# Designing a minibinder for a DUF7673 protein

The target is a DUF7673 domain-containing protein from Hyphomicrobiales.

Target sequence: MDETTRAAFERLLTIARSDTGQSRRVADFILAWWNAMDLGGFDIADLFAVDEAIARDMATVFAYVASRPVAEYPEAYRTEIEDVIQQWRPDVWAKATEAV

Starting binder: GEKKLKKRFEKEAEKLVNKEFPDKDGKLDSIDTANVAENMYGVMIEFHEKGKRKLVQVVVYIDDDNNITKMEIYEQPGVV

Backbone model:
């Protein structure tokens, strides 16, 4: 992951860990990359409901993902992403950790 | 043709997944193959292992004669 993409993703991750309406939409974006199958997808219409800078960072990250021929996930950020899961998908998190 | 190649790659990809995920259910939820780059096919496989849904990409590398030279598995992260 190049520095431009990493910086964009880290800004998005910071926003997703906040508690606002845009934070929820950014969390939806991040979690859709992590595991849409269990955590849900990203509604493209949410691009109209976030600040321009946020939408541009989403576009940067999406362009990176689209350029990968090999599946790649932001596993270096697992701890932070698990915090996002706990915050925005608490029922899914509780169920997944209950089985452990 | 292209359909026969994709089916051959899907067969080989599923064999590898069965080996690497021995608790996998026998039925797949889905399998889809795309030409993701020159001489590279991505086989996306969704399945269940011990009641949990799993998604992997098997990347099938080929030579100019369409012989498989390597396969690699890339697994979607779990919730935990």
């Amino acid at each position: 992951m190049d520095e431009t993409t990493r910086a964009a993703f880290e800004r998005l991750l910071t926003i997703a860990r906040s508690d606002t309406g845009q934070s929820r939409r950014v969390a939806d974006f991040i979690l859709a990359w992590w595991n849409a199958m269990d955590l849900g997808g990203f509604d493209i219409a949410d691009l109209f409901a976030v600040d321009e800078a946020i939408a541009r960072d989403m576009a940067t990250v999406f362009a990176y993902v689209a350029s990968r021929p090999v599946a790649e996930y932001p596993e270096a950020y697992r701890t932070e992403i698990e915090d996002v899961i706990q915050q925005w998908r608490p029922d899914v998190w509780a169920k997944a950790t209950e089985a452990v | 043709g292209e359909k026969k190649l994709k089916k051959r790659f899907e067969k080989e990809a599923e064999k590898l997944v069965n080996k690497e995920f021995p608790d996998k259910d026998g039925k797949l939820d889905s399998i889809d193959t795309a030409n993701v780059a020159e001489n590279m096919y991505g086989v996306m496989i969704e399945f269940h292992e011990k009641g949990k849904r799993k998604l992997v990409q098997v990347v099938v590398y080929i030579d100019d004669d369409n012989n498989i030279t390597k396969m690699e598995i890339y697994e979607q992260p779990g919730v935990v």

Every structure and every verdict on binding here is computed rather than measured.

## The binder's tail and its neighbouring strands

The starting binder is the first template, the best design so far on which each variant is built. What happens when its C-terminal tail takes the substitutions Gln76Glu and Gly78Glu?

Prediction: The pair is expected to hurt. Glu76 still rests against target Asn35 and Tyr73, and Glu78 keeps the backbone hydrogen bond to target Trp34. Elsewhere, binder Arg53 loses its hydrogen bond to the target's Met37 backbone, and binder Val79 leaves target Trp93. Extra negative charge may be unwelcome near the target's acidic Asp38 and Glu75.

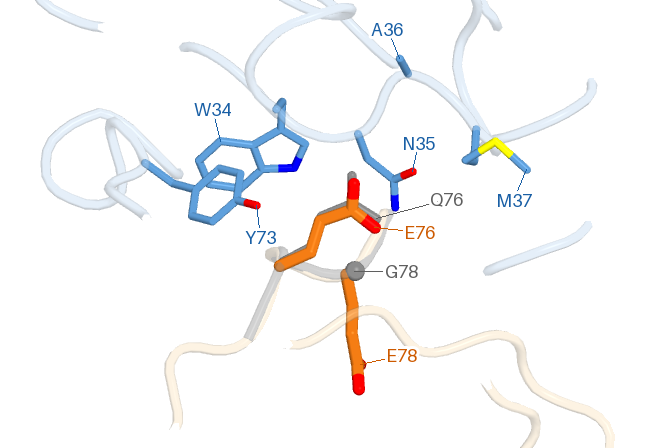
Gln76Glu and Gly78Glu, with old side chains gray, new ones orange, and target Trp34, Asn35, Ala36, Met37 and Tyr73 blue. Throughout, dashed lines are the polar contacts of just the one model drawn; the description keeps to bonds found in a majority of the models.

What about Tyr74His, on the binder's fourth strand, together with Gly78Ser?

Prediction: This is a predicted gain, and it becomes the template. The smaller histidine meets target Val70 as tyrosine did, and Ser78 preserves the backbone bond to target Trp34. Binder Gln76 adds a hydrogen bond to target Asn35. Serine, less flexible than glycine, may steady the tail, though either substitution could be responsible.

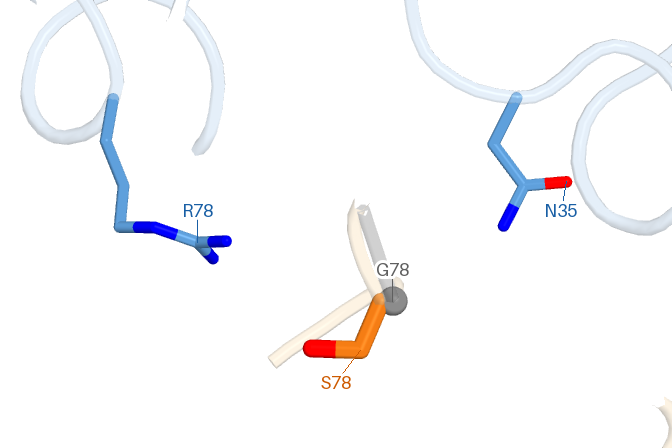
Gly78Ser with target Asn35 and Arg78.

How does the binder fare with Asp23Gly in a loop and Glu46Gln on the second strand?

Prediction: They are expected to help, and both are carried forward. Position 23 has no lasting contact with the target in either form, and position 46 lies against target Met37 throughout. The contacts do not explain the gain, although removing negative charge may suit this acidic target.

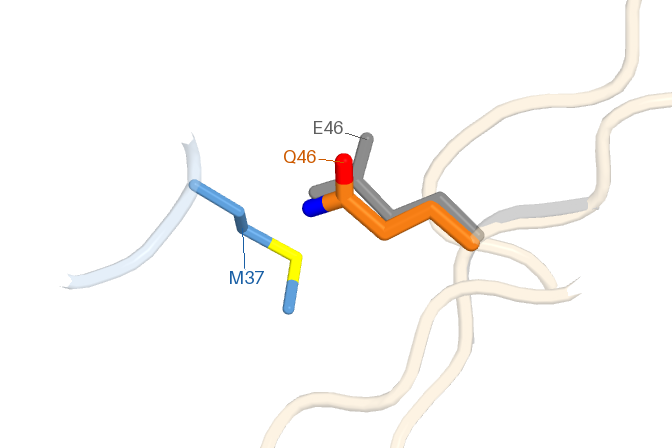
Glu46Gln beside target Met37.

## Around target Pro69 and Met37

What do Val36Ile and Ala37Val do on the binder's first strand?

Prediction: A large loss is predicted, so the template stays. Ile36 still meets target Pro69, but Val37 lacks even alanine's faint contact with it. Binder Met40 also leaves that proline, and binder Gln57 loses its hydrogen bond to the proline's backbone. The added bulk may shift the sheet away from this target loop.

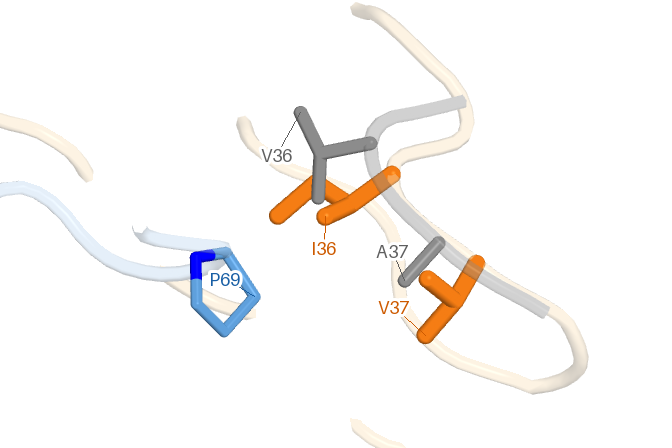
Val36Ile and Ala37Val with target Pro69.

What follows from Met40Tyr on the second strand and Gln76Asn in the tail?

Prediction: The variant is expected to hurt badly and is dropped. Tyr40 takes over methionine's contact with target Pro69. The shorter Asn76 still reaches target Tyr73 and hydrogen-bonds to target Asn35, but no longer nestles against the latter. Lost reach could matter, as could exchanging a pliable side chain for a rigid ring.

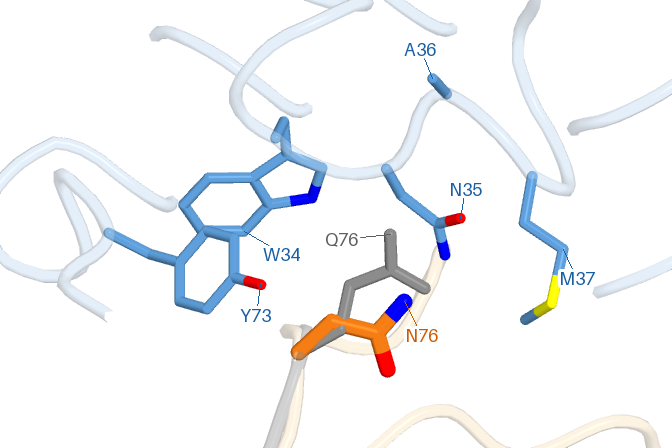
Gln76Asn among target Trp34, Asn35, Ala36, Met37 and Tyr73.

Suppose the sheet takes Val36Lys and Arg53Trp while the tail takes Val79Tyr and Val80Trp. What then?

Prediction: A large predicted loss leaves the template as it is. Lys36 stays by target Pro69. Trp53 touches target Met37 but gives up arginine's hydrogen bond to that backbone and its salt bridge to target Asp38. Along the target's helices, Tyr79 loses target Ile85, and Trp80 loses target Trp93 and Thr97. Binder Leu55 also parts from target Met37, and binder Gln76 loses its bond to target Asn35. The rings may be too big for the spaces the valines fill, but no substitution is isolated.

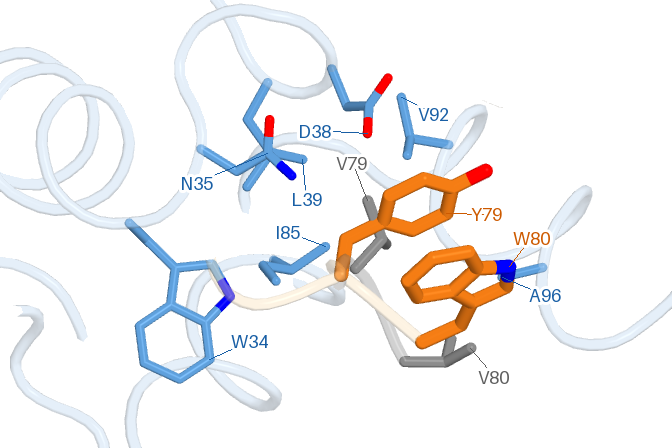
Val79Tyr and Val80Trp with target Trp34, Asn35, Asp38, Leu39, Ile85, Val92 and Ala96.

What do Arg53Lys and Lys54Gly do on the third strand?

Prediction: They are expected to hurt and are not kept. Lys53 remains against target Met37, without arginine's hydrogen bond there or its salt bridge to target Asp38. Position 54 only grazes Met37 before and after. The missing bonds are one possible cause; another is that glycine tends to destabilize a strand.

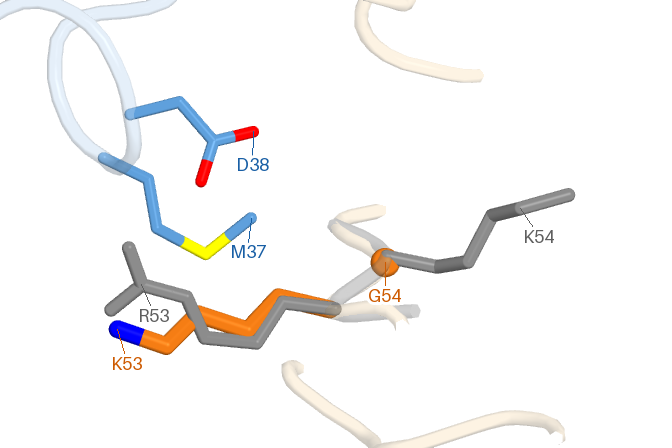
Arg53Lys and Lys54Gly beside target Met37 and Asp38.

## Target Val70 and the surrounding surface

How do Ala37Val, Arg53Gln and Gln57Lys in the sheet combine with Pro77Leu in the tail?

Prediction: The predicted loss is large, and none is retained. The variant cannot be placed reliably on the target, so its contacts are unknown. In the template, Gln57 lies over target Val70 and Ala71 and hydrogen-bonds to the backbone of Pro69 and Ala71. Its amide can both donate and accept hydrogen bonds, whereas lysine's side chain only donates. That may contribute, alongside replacing the arginine facing target Met37 and the proline facing target Trp34.

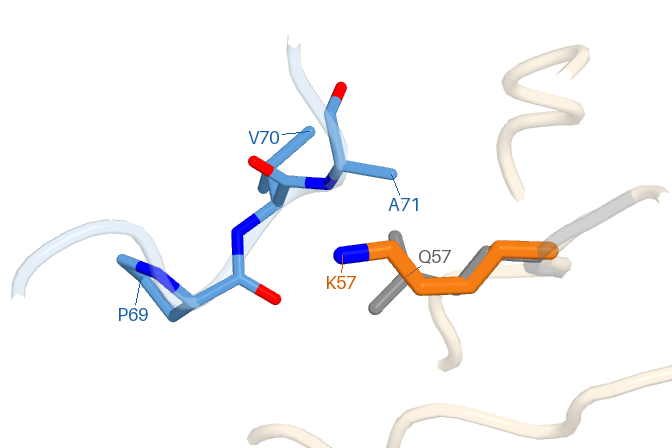
Gln57Lys with target Pro69, Val70 and Ala71, the variant overlaid on the template's pose.

What is the effect of Val59Thr on the third strand with Pro77Arg?

Prediction: The pair is expected to hurt greatly, and the template stands. Polar Thr59 only skims target Val70, where valine made a hydrophobic contact. Arg77 keeps proline's contacts with target Trp34, Asn35 and Tyr73 and adds a salt bridge to target Glu75, while binder Val80 leaves target Thr97. The new bridge apparently cannot repay the loss of nonpolar packing, proline's rigidity, or both.

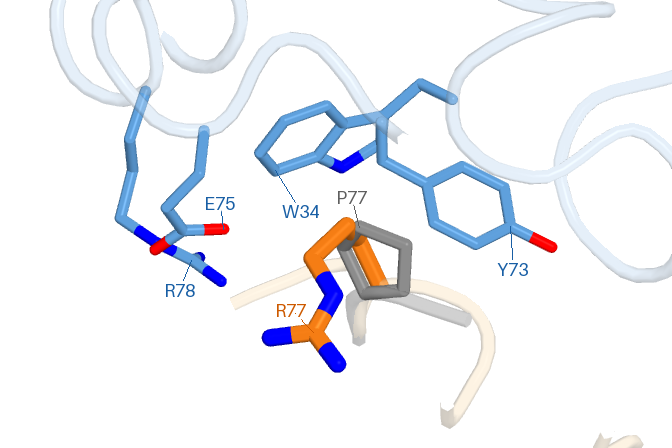
Pro77Arg with target Trp34, Tyr73, Glu75 and Arg78.

And if Arg53Lys is paired with Gln46Thr on the second strand?

Prediction: Essentially no change is expected, so the template is retained. Thr46 hardly reaches target Met37, which glutamine rested against, and Lys53 again lacks arginine's hydrogen bond and salt bridge. Those bonds therefore look dispensable here. The earlier loss may owe more to Lys54Gly, unless threonine compensates in this variant.

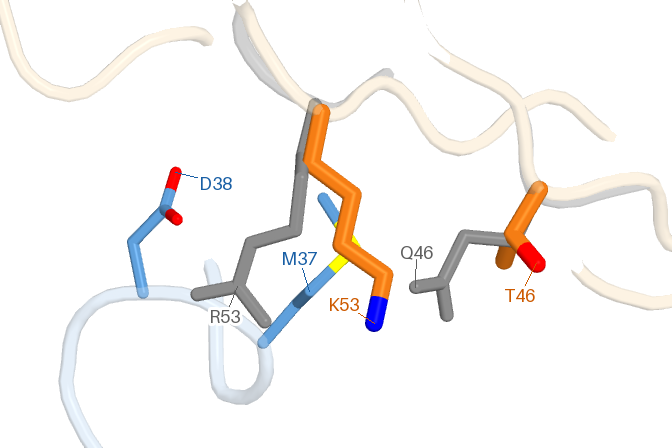
Arg53Lys and Gln46Thr near target Met37 and Asp38.

Do Val36Leu, Val59Leu and Glu72Ile in the sheet, plus Gln76Phe in the tail, help or hurt?

Prediction: They bring a large predicted loss and are discarded. No dependable pose emerges to explain it. In the template, the valines meet target Pro69 and Val70, Glu72 brushes target Val70, and Gln76 hydrogen-bonds to target Asn35. Leucines might crowd the target loop, and phenylalanine's side chain cannot supply that bond.

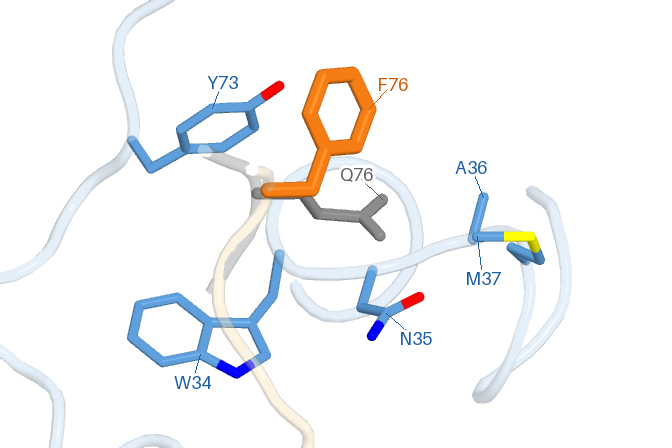
Gln76Phe with target Trp34, Asn35, Ala36, Met37 and Tyr73.

## The rim and centre of the interface

What comes of Leu28Pro in a binder loop, Thr33Ser on the first strand, and Glu72Asp and Glu75Lys on the fourth?

Prediction: A predicted gain makes this the new template. Positions 28 and 33 have no stable target contact before or after, and Asp72 loses glutamate's slight touch on target Val70. Binder position 75 still only grazes target Tyr73 and Glu75. These contacts offer no clear explanation. Lysine may complement the target's negative charge, or proline may stiffen the binder loop.

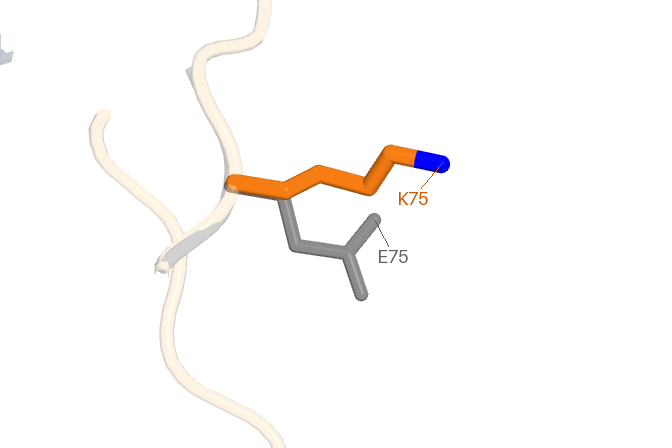
The binder's Glu75Lys, with no target residue near enough to draw.

How does the tail respond to Pro77Met and Val79Leu?

Prediction: Expect a large loss in modelled binding; neither is kept. Met77 retains proline's partners, but Leu79 loses valine's contacts with target Ile85 and Trp93. New hydrogen bonds between binder Ser78 and target Arg78 do not rescue the variant. Since both replacements are nonpolar, shape and rigidity seem to matter beyond hydrophobicity.

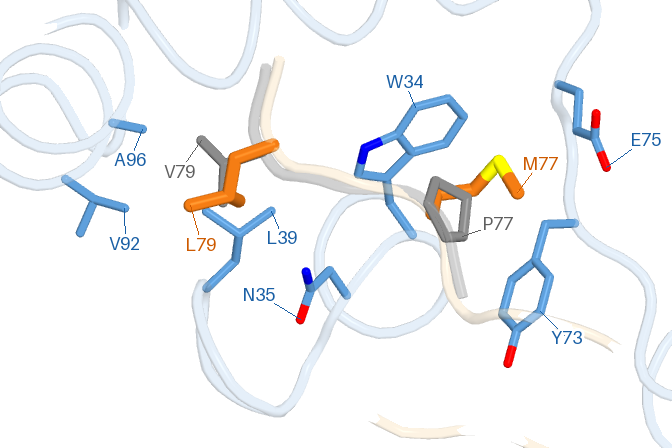
Val79Leu and Pro77Met with target Trp34, Asn35, Leu39, Tyr73, Glu75, Val92 and Ala96.

What happens with Ala37Arg on the first strand and Gln57Val on the third?

Prediction: This variant is expected to hurt severely and is set aside. Arg37 meets target Pro69, as alanine now does in the template, and adds a hydrogen bond to the target's Ser67 backbone. Val57 touches target Ala71 but loses Val70 and glutamine's bonds to the target backbone. Binder His74 gains a bond to the Ala71 backbone, yet binder Val36, Gln46 and Val80 leave target Pro69, Met37 and Thr97, respectively. Such scattered changes suggest that the binder shifts, through added bulk or the missing amide.

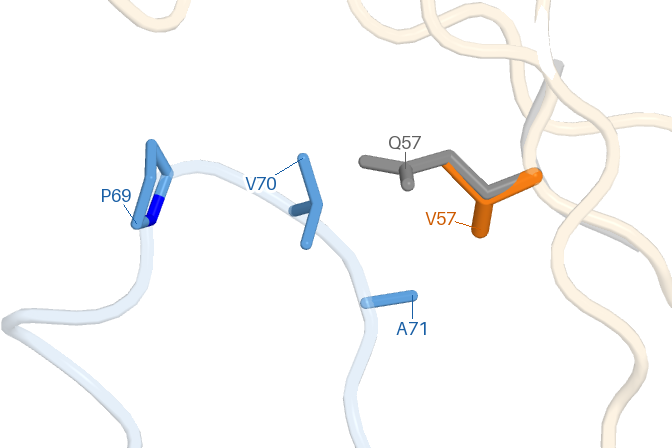
Gln57Val beside target Pro69, Val70 and Ala71.

Where do Leu55Phe and Tyr61Leu, both on the third strand, take the design?

Prediction: The result is a predicted loss, and the template holds. Phe55 contacts target Met37 as leucine did, while Leu61 loses tyrosine's glancing contact with target Val70. Binder Gln76 no longer hydrogen-bonds to target Asn35, perhaps because the new ring disturbs the nearby fit, though either substitution could contribute.

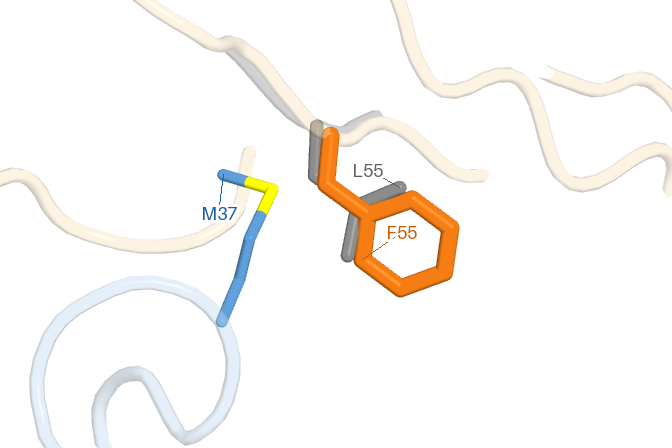
Leu55Phe with target Met37.

What if Ala37Val and Arg53Pro in the sheet are joined by Pro77Glu and Val80Asn in the tail?

Prediction: Together they give a large predicted loss, and the template is unchanged. The variant's position on the target is too uncertain for its contacts to be read. In the template, Ala37 rests on target Pro69, Arg53 bonds to target Met37 and Asp38, Pro77 lies against target Trp34, Tyr73 and Glu75, and Val80 meets target Trp93, Ala96, Thr97 and Val100. Proline may disrupt the third strand, Glu77 may be repelled by target Glu75, and asparagine may suit valine's largely nonpolar site poorly.

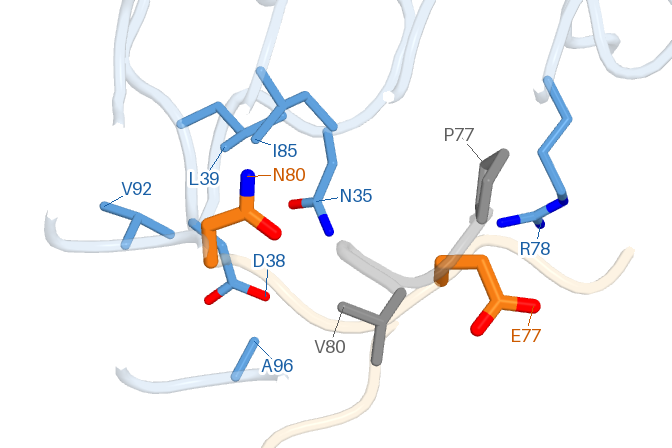
Val80Asn and Pro77Glu with target Asn35, Asp38, Leu39, Arg78, Ile85, Val92 and Ala96, the variant overlaid on the template's pose.

## What this target wants

The best design carries Asp23Gly, Leu28Pro, Thr33Ser, Glu46Gln, Glu72Asp, Tyr74His, Glu75Lys and Gly78Ser, together a large predicted gain over the start, with a confidently modelled interface.

Final binder: GEKKLKKRFEKEAEKLVNKEFPGKDGKPDSIDSANVAENMYGVMIQFHEKGKRKLVQVVVYIDDDNNITKMDIHKQPSVV

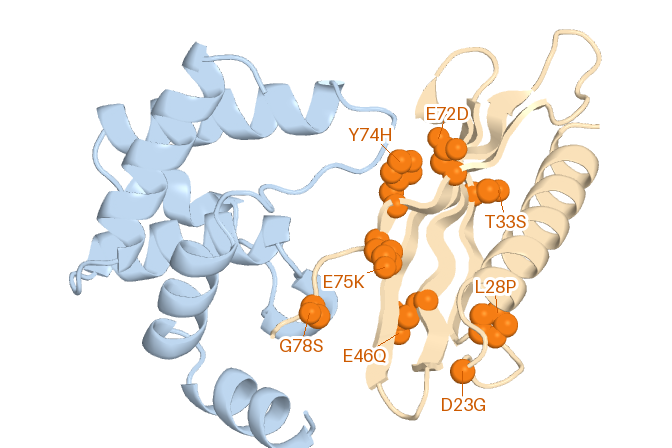
The whole final complex, with the target pale blue, the binder pale orange and side chains differing from the start as orange spheres.

Against target Pro69 and Val70, the predictions favor compact or pliable nonpolar side chains: binder Val36, Ala37, Met40 and Val59. His74 sits alongside, and the amide of Gln57 bonds to the target loop's backbone. Around target Met37 they favor binder Gln46, Leu55 and a long, positive residue at 53, although Thr46 with Lys53 does about as well.

In the tail, they favor Gln76 bonding to target Asn35, Pro77 against target Trp34 and Tyr73, a small residue such as serine at 78, and valines at 79 and 80 against the target's helices.

Every variant combines substitutions, so these individual preferences are inferences. Overall, the predictions favor preserving the central contacts and reducing negative charge around them. They disfavor enlarging the nonpolar side chains at the interface, adding acids to the tail, and replacing binder Gln57 or Pro77, even when a new hydrogen bond or salt bridge appears.